The target was a 2Fe-2S ferredoxin-type domain-containing protein from Acidobacteriota. Its site comprised a largely nonpolar stretch near the N-terminus and a nearby, mostly helical segment, approached by a 120-residue nanobody (VHH).

Target sequence: MAAPTTLFRPFTRLVKITILGKEFEVPENNPLLRCFQYLAPEAISYGRFCWNGECQSCRISFDLGDESASRAAISCKLMVQDGMRINGLTSEIRYGLRTLDLPKADE

Starting binder sequence: EVQLAESGGGLVEPGGSLRLSCAASGRISKIITMGWGRQAPGKQRELVATILSKDMLYYVDSVKGRFTISRDNAKNTVYLQMNSLKPEDTAVYYCNALAIISSGRATTSWGQGTQVTVSS

A model of the two together, with the target as the first chain:
């Protein structure tokens, strides 16, 4: 068993998030950028992301439901929460998630 | 839609081995991720192994070193080799897949399950 299994933090359940109005199931107990990698493994893995908080390529905006304020965060440091609604993405994230058929921001 | 068919469950003595298989079929454009969960009586279903790509694998700690997930992309099939089985591994094992279907939508599907029993 020499596989690189340390990428994900431990999880046994998937949680529900929304990305630009579309729902997805992603691993619990992981940074949001890792959850994006779960949804698009190759594209996110080869994207220009530092994974250490030093660049802003993984920046997103999100809220936690009705009446919650929208907040900006770097997804490589933001732990996922059930019910997260991601409403803004950088060009790098949007391109990495291109296979998910997400709505365009201006449409 | 995506249909998942599990096989390979059964009754085995402690220390024994089983190999589970799961084939995906349906209106599939691409399989992104496949994996295995299990549900023991009276417990919640837990994911135990996931394969996302050639080099991205995930296992829960309780099965590391004993279970090996693998995938045949040509057949849209995922396997779980279970060695050194313990009574605690007794559960219904469910295949899971995240796929892009022909319409372009990403969808998560679960199979109907196969029983694994490790008898004392």
């Amino acid at each position: 068993m020499a596989a690189p299994t340390t990428l994900f933090r431990p999880f046994t359940r998937l949680v529900k998030i929304t990305i630009l109005g579309k729902e997805f199931e992603v691993p619990e107990n992981n940074p949001l950028l890792r959850c994006f990698q779960y949804l698009a493994p190759e594209a996110i893995s080869y994207g220009r992301f530092c994974w250490n908080g030093e660049c802003q390529s993984c920046r997103i905006s999100f809220d936690l439901g009705d009446e919650s304020a929208s907040r900006a965060a770097i997804s490589c440091k933001l732990m996922v929460q059930d019910g997260m609604r991601i409403n803004g993405l950088t060009s790098e994230i949007r391109y990495g998630l291109r296979t998910l058929d997400l709505p365009k921001a201006d449409e | 839609e995506v249909q998942l068919a599990e096989s390979g469950g059964g009754l085995v003595e402690p220390g024994g081995s089983l190999r589970l298989s799961c084939a995906a079929s349906g209106r599939i454009s691409k399989i992104i991720t496949m994996g295995w969960g299990r549900q023991a009586p009276g417990k919640q279903r837990e994911l135990v192994a996931t394969i996302l790509s050639k080099d991205m694998l995930y296992y829960v700690d309780s099965v590391k070193g004993r279970f090996t997930i693998s995938r045949d992309n040509a057949k849209n099939t995922v396997y779980l080799q279970m060695n050194s089985l313990k009574p605690e591994d007794t559960a219904v094992y469910y295949c899971n897949a995240l796929a892009i279907i022909s319409s372009g939508r990403a969808t998560t599907s679960w199979g109907q399950g196969t029983q694994v029993t490790v008898s004392s």

Residues are numbered sequentially along each chain, not by an antibody scheme. All structures and binding outcomes here were computed; none was measured.

At the start, binder framework residues E46 and L47 lay against target T12, with L47 also touching F11 and L14. In CDR1, I32 met target P41 and T33 met Y38. In CDR2, L52, M56, L57 and Y58 covered target T5, F8, P10, F11, Q37, Y38 and P41, while L98 in CDR3 reached L39. Each trial introduced substitutions into the binder and was compared with the reference, the best design up to that point, initially the starting sequence.

In trial 1, I32→N/K54→N/L57→I gave tighter computed binding. N32 kept the contact with target P41 and added a hydrogen bond to the L39 backbone. K54 had lacked a stable partner, whereas N54 rested against target P41 and E42 and hydrogen-bonded to S45. I57 gave up the contact L57 had with target T5. Elsewhere, binder K30 gained a salt bridge and S53 a hydrogen bond, both to E42, and L47 reached R13. Short amides plausibly suited this polar patch, although no substitution was isolated. The variant became the reference.

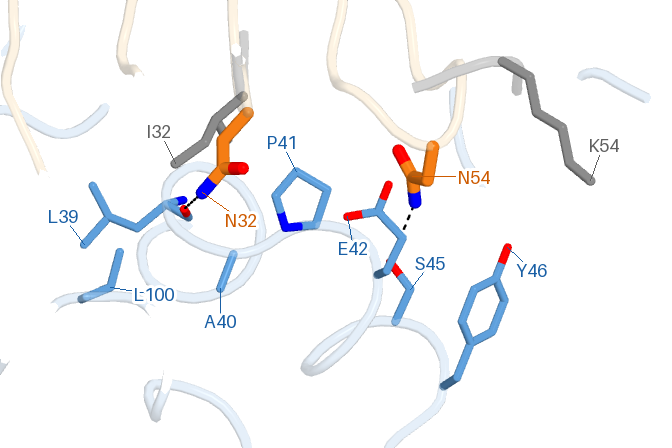
I32→N and K54→N near target L39, P41, E42 and S45, with old side chains gray, new ones orange and target residues blue. Each close-up shows one of several predicted models, with close polar atoms joined by dashes; the text goes by what most predictions agree on, which may be fewer bonds.

Trial 2 examined T50→I/L52→F/Y58→R, and the prediction was a large loss relative to the reference. The variant could not be placed reliably on the target. In CDR2, T50 had touched target Y38, L52 had sat among F8, Y38 and P41, and Y58 had covered F8, P10 and F11 while hydrogen-bonding to the F11 backbone. Added bulk near Y38, or a charge on this nonpolar surface, may have been responsible.

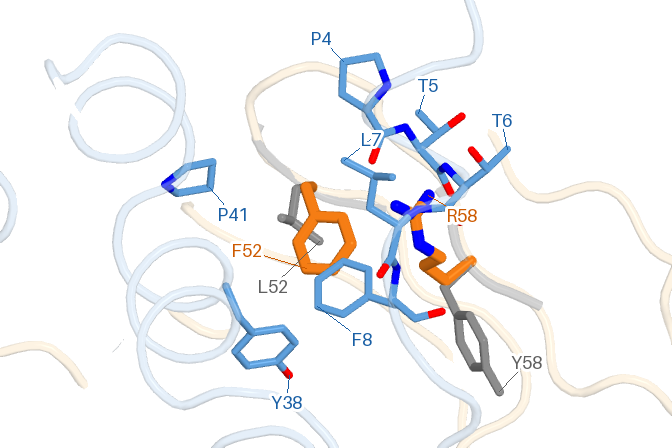
Y58→R and L52→F, laid onto the reference pose, near target F8, Y38 and P41.

For predicted binding, T50→L/S53→Q/I100→V in trial 3 was strongly detrimental, and no dependable complex emerged. Binder I100 in CDR3 had only grazed target T99 and L100, so suspicion fell more on CDR2. Leucine might have crowded target Y38, and the longer glutamine might have overshot the hydrogen bond S53 made to E42.

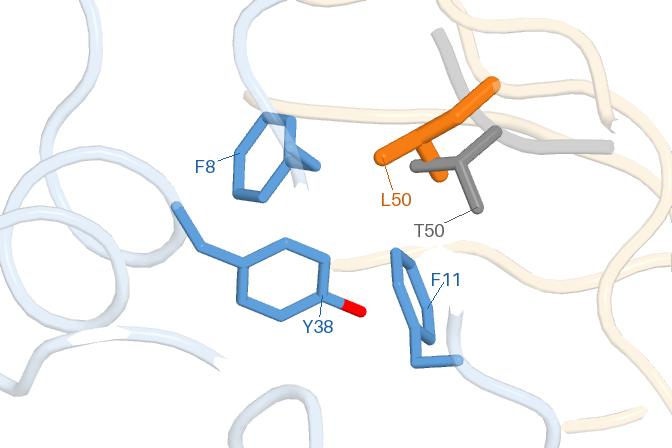
T50→L beside target F8, F11 and Y38.

Trial 4 tested L52→V/M56→Q, and the modelled consequence for complex formation was a large loss. The binding orientation became uncertain. Valine may have been too short to bridge target F8, Y38 and P41 as leucine had. Glutamine also put a polar group where M56 had lain against target P4, T5, F8 and Q37.

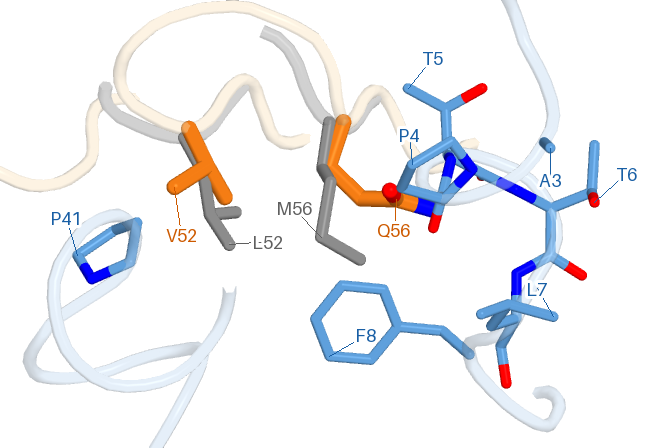
M56→Q and L52→V, laid onto the reference pose, near target P4, T5, F8 and P41.

The binder bearing M56→Q/I57→A, in trial 5, was predicted to adhere far less well than the reference. Q56 retained only a marginal contact with target T5, and position 57 had no steady partner before or after. Binder L52 also lost target Y38, and N54 lost its packing against P41. These indirect effects suggested that CDR2 had shifted, through either substitution or both.

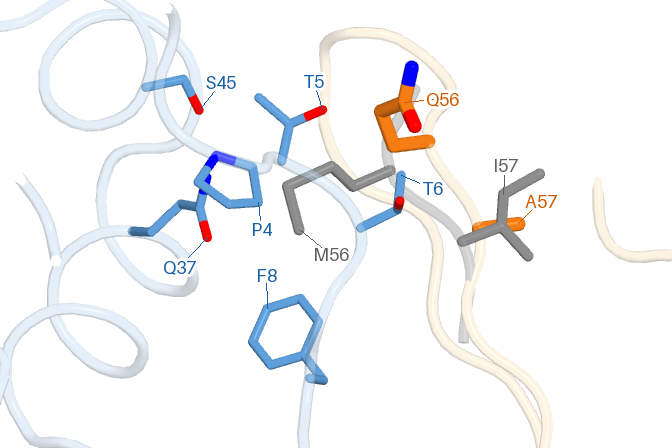
M56→Q and I57→A near target P4, T5, F8 and Q37.

Computed binding in trial 6, for M56→Y/I57→T/A106→W, was much weaker, with no well-defined complex. Binder A106 in CDR3 had touched target L100, where the far larger tryptophan may not have fitted. Replacing M56 beside target F8 and changing its noncontacting neighbor I57 could also have contributed.

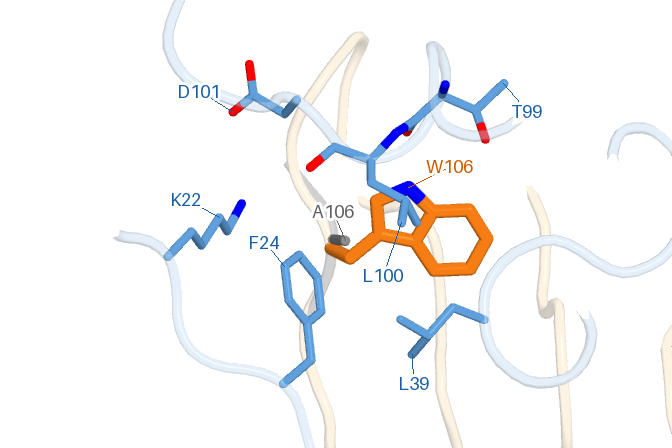
A106→W, laid onto the reference pose, near target F24, L39 and L100.

Binding was next assessed for K30→I/M56→N/L98→F in trial 7, where the predicted result fell far below the reference. The binder found no settled position. Isoleucine could not maintain the salt bridge from CDR1 to target E42, asparagine shortened the side chain facing F8 and made it polar, and phenylalanine enlarged the one facing L39. Their effects could not be separated.

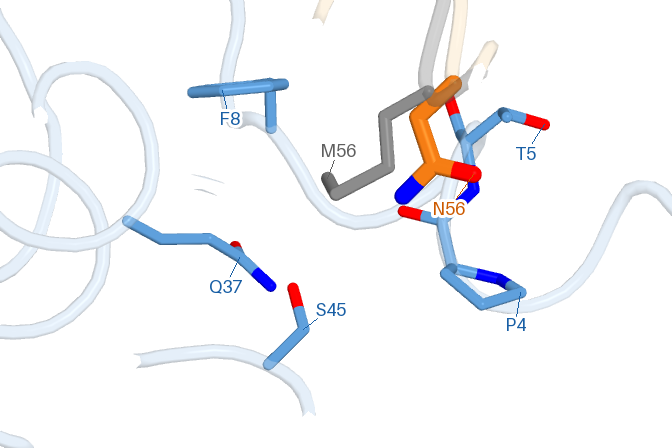
M56→N, laid onto the reference pose, near target P4, T5, F8 and Q37.

In trial 8, K30→L/S53→K was highly unfavorable to modelled binding and left the complex unresolved. Both original residues had engaged target E42, by a salt bridge and a hydrogen bond respectively. Moving the positive charge to position 53 evidently did not compensate, perhaps because lysine was too long for a place so close to the target.

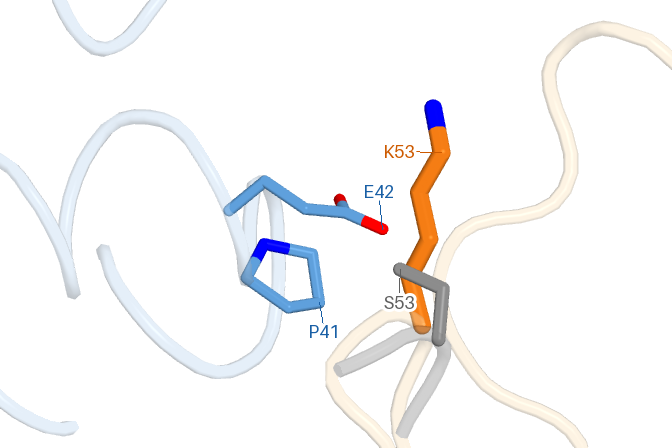
S53→K, laid onto the reference pose, beside target P41 and E42.

For L52→R/S53→A/I57→F in trial 9, the predicted effect on association was a steep decline, without a trustworthy structure. Arginine brought a charge to the position among target F8, Y38 and P41, and alanine removed the hydroxyl that had bonded to E42. Either seemed a more direct cause than the change at I57, which had no lasting target contact.

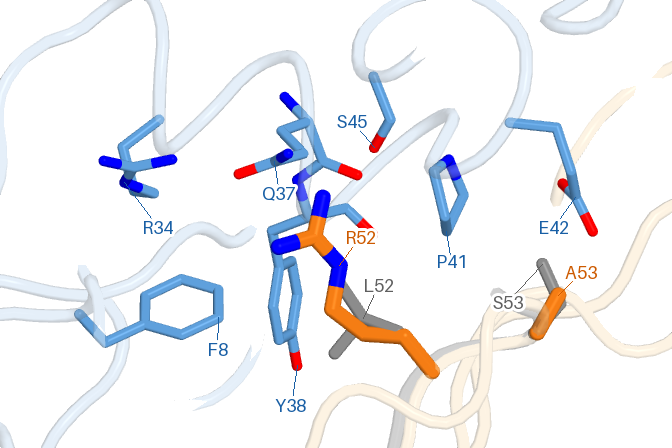
L52→R and S53→A, laid onto the reference pose, near target F8, Y38, P41 and E42.

With M56→F/T107→I, in trial 10, the binder was expected to hold the target about as well as the reference, which was retained. F56 kept none of the methionine's contacts steadily, and CDR3 position 107 had no regular partner in either form. The M56 contacts therefore appeared dispensable, so their loss alone was unlikely to explain the earlier declines. Hydrophobic character at 56 may have mattered more, or the accompanying substitutions may have done the damage.

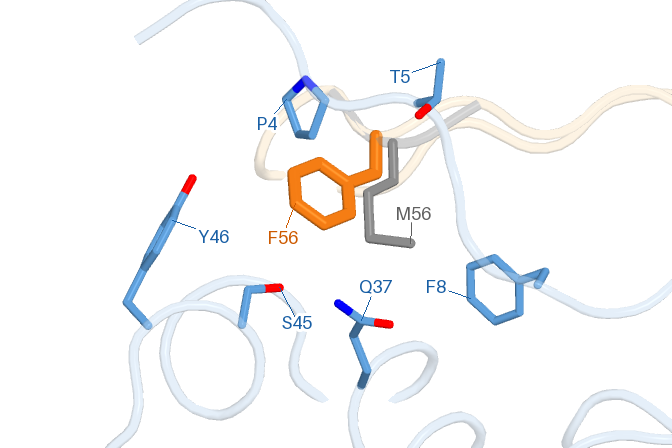
M56→F near target P4, T5, F8 and Q37.

Trial 11, N54→G/G104→D, yielded much weaker computed binding and no credible placement. Glycine removed the side chain that had touched target P41 and E42 and bonded to S45. Binder G104 in CDR3 had just brushed target T99 and D101, so aspartate may have introduced repulsion from D101 or restricted the loop.

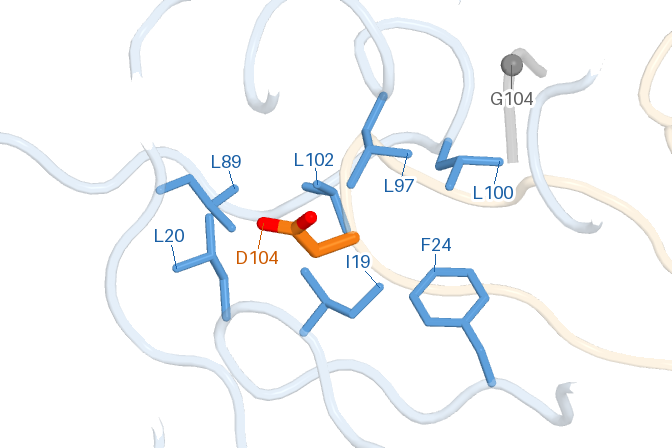
G104→D, laid onto the reference pose, near target F24, L97, L100 and L102.

The N32→V/M56→S/G104→Y variant was examined in trial 12 and showed a large predicted loss. Its docking was indeterminate. Valine lacked a side-chain group able to hydrogen-bond to the target L39 backbone, serine made position 56 small and polar, and tyrosine put a ring where glycine had skirted target T99 and D101. Any of these could have contributed.

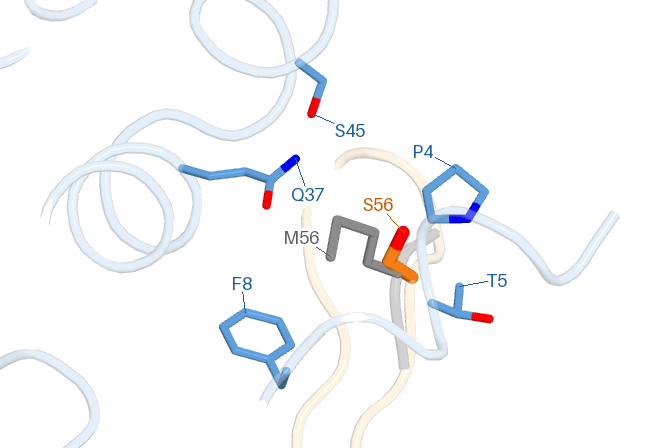
M56→S, laid onto the reference pose, near target P4, T5, F8 and Q37.

As far as predicted binding went, N32→W/N54→Y/R105→I in trial 13 was severely detrimental, and no consistent complex formed. The two asparagines had flanked target P41, bonding to the L39 backbone and to S45, and large rings probably could not reproduce that geometry. Binder R105 in CDR3 had made only glancing contact with target K22 and D101.

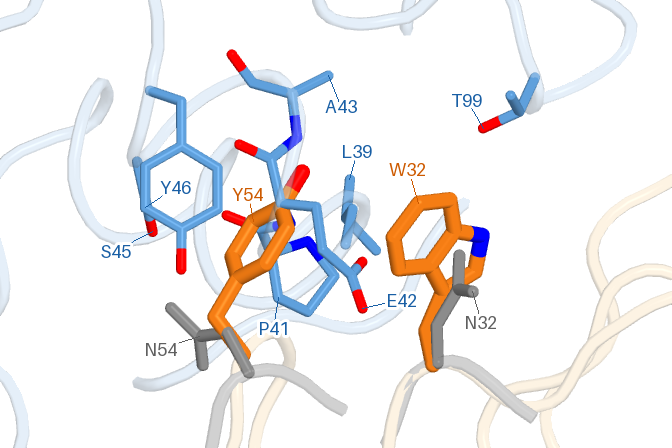
N54→Y and N32→W, laid onto the reference pose, near target L39, P41, E42 and S45.

Trial 14 introduced N32→S/L98→F, and the computed consequence for complex formation was a gain. S32 preserved both the hydrogen bond to the target L39 backbone and the contact with P41. Whereas L98 had touched only L39, F98 also reached target F24 and L100, while binder M56 lost T5. Fuller coverage of this hydrophobic patch was the likeliest explanation, though it was not isolated. The loss in trial 7 thus probably reflected the substitutions accompanying L98→F there. This variant became the reference.

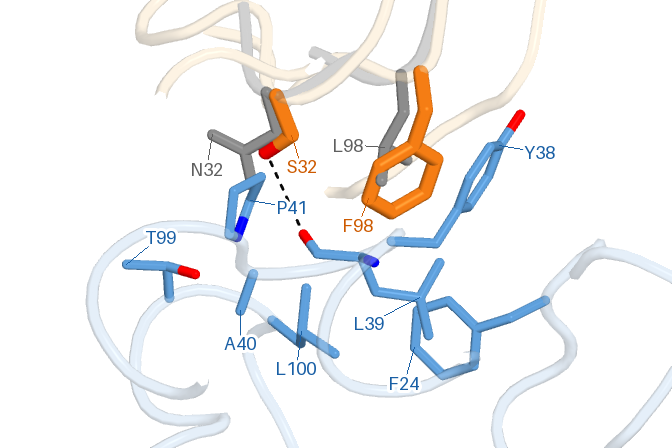
N32→S and L98→F near target F24, L39, P41 and L100.

The binder carrying S53→R/Y58→R/G104→V, in trial 15, was modelled as adhering far worse than the reference, with no reliable orientation. As in trial 2, arginine displaced the tyrosine covering target F8, P10 and F11. The short S53 link to E42 was also replaced, and valine may have stiffened CDR3 near target T99 and D101.

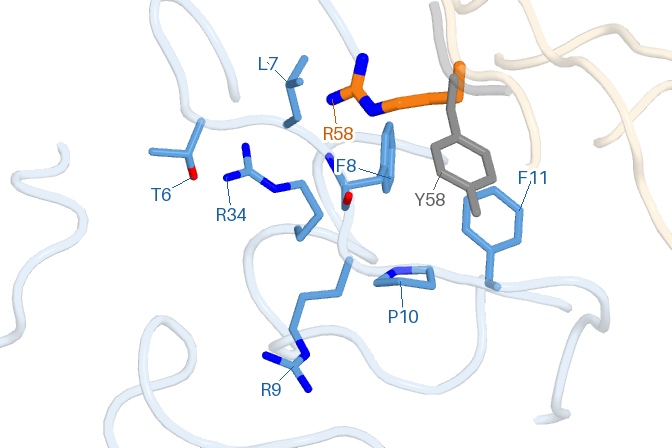
Y58→R, laid onto the reference pose, near target F8, R9, P10 and F11.

Computed for S32→N/T33→A/D55→G in trial 16 was tighter binding. The restored N32 made the same contacts as serine. A33 still touched target Y38 but lost the threonine's hydrogen bond to its backbone, and CDR2 position 55 had no persistent partner before or after. The contacts did not explain the gain; glycine may have eased the CDR2 turn or removed a charge unfavorable near target E42. The variant was carried forward as the reference.

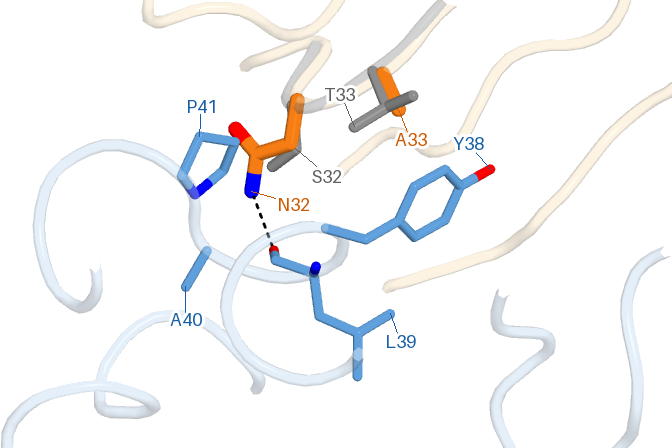
S32→N and T33→A beside target Y38, L39 and P41.

Trial 17 evaluated N32→Y/Y58→F/F98→W, and predicted binding dropped far below the reference. The complex was poorly determined. Tyrosine was probably too large for the place beside target L39 and P41. Phenylalanine lacked the hydroxyl likely responsible for the bond to the F11 backbone, and tryptophan may have overfilled the patch formed by F24, L39 and L100.

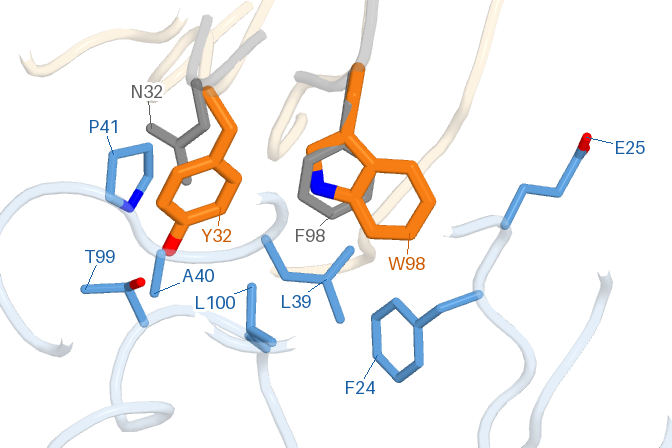
F98→W and N32→Y, laid onto the reference pose, near target F24, L39, P41 and L100.

In trial 18, K30→Y/A33→I/S53→G was markedly detrimental to predicted binding and gave no secure placement. As in trial 8, both K30 and S53, partners of target E42, were replaced together. Isoleucine may also have crowded target Y38, where alanine and threonine had fitted.

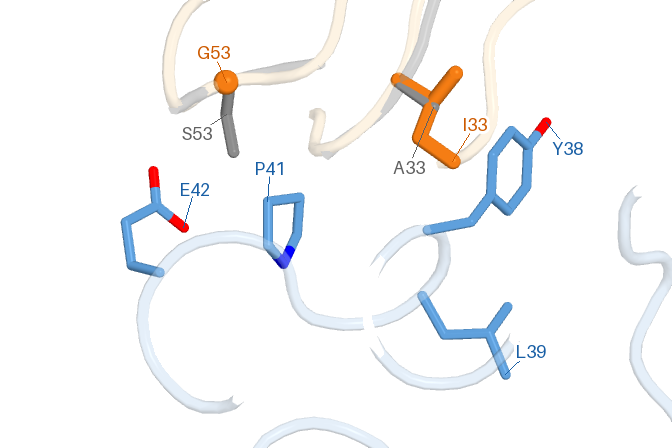
A33→I and S53→G, laid onto the reference pose, near target Y38, P41 and E42.

The best design overall was that of trial 16, which carried I32→N/T33→A/K54→N/D55→G/L57→I/L98→F relative to the start. Its predicted binding was far better than that of the starting design, and its interface was modelled with confidence.

Final binder sequence: EVQLAESGGGLVEPGGSLRLSCAASGRISKINAMGWGRQAPGKQRELVATILSNGMIYYVDSVKGRFTISRDNAKNTVYLQMNSLKPEDTAVYYCNAFAIISSGRATTSWGQGTQVTVSS

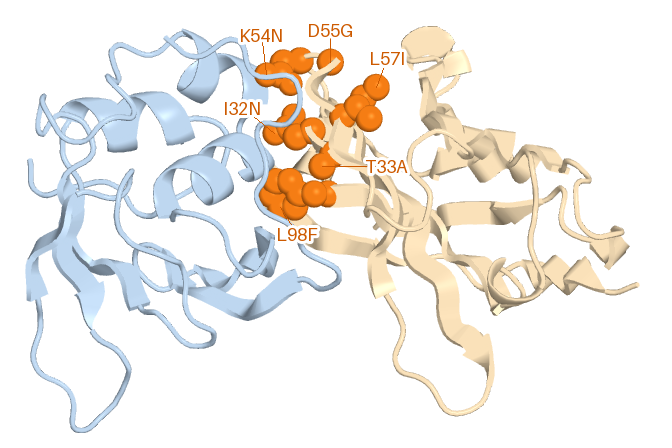
The whole final complex, with the target pale blue, the binder pale orange and side chains that differ from the start as orange spheres.

The predictions favored a binder that combined nonpolar coverage with a compact polar network. On the nonpolar side, they favored L52 among target F8, Y38 and P41, Y58 over F8, P10 and F11, and F98 against F24, L39 and L100. Framework L47, never varied, lay along target F11 to L14 and shared a backbone hydrogen bond with T12. On the polar side, they favored K30 and S53 engaging target E42, N54 bonding to S45, and asparagine or serine at 32 bonding to the L39 backbone. Small residues at binder positions 33 and 50 suited the region of target Y38, and position 56 accepted methionine or phenylalanine.

The predictions disfavored variants with aromatic bulk at binder positions 32 or 54, arginine at 52 or 58, polar residues at 56, replacements for G104, or loss of the lysine and serine facing target E42. Because every trial combined substitutions, these preferences remained inferences from groups of changes.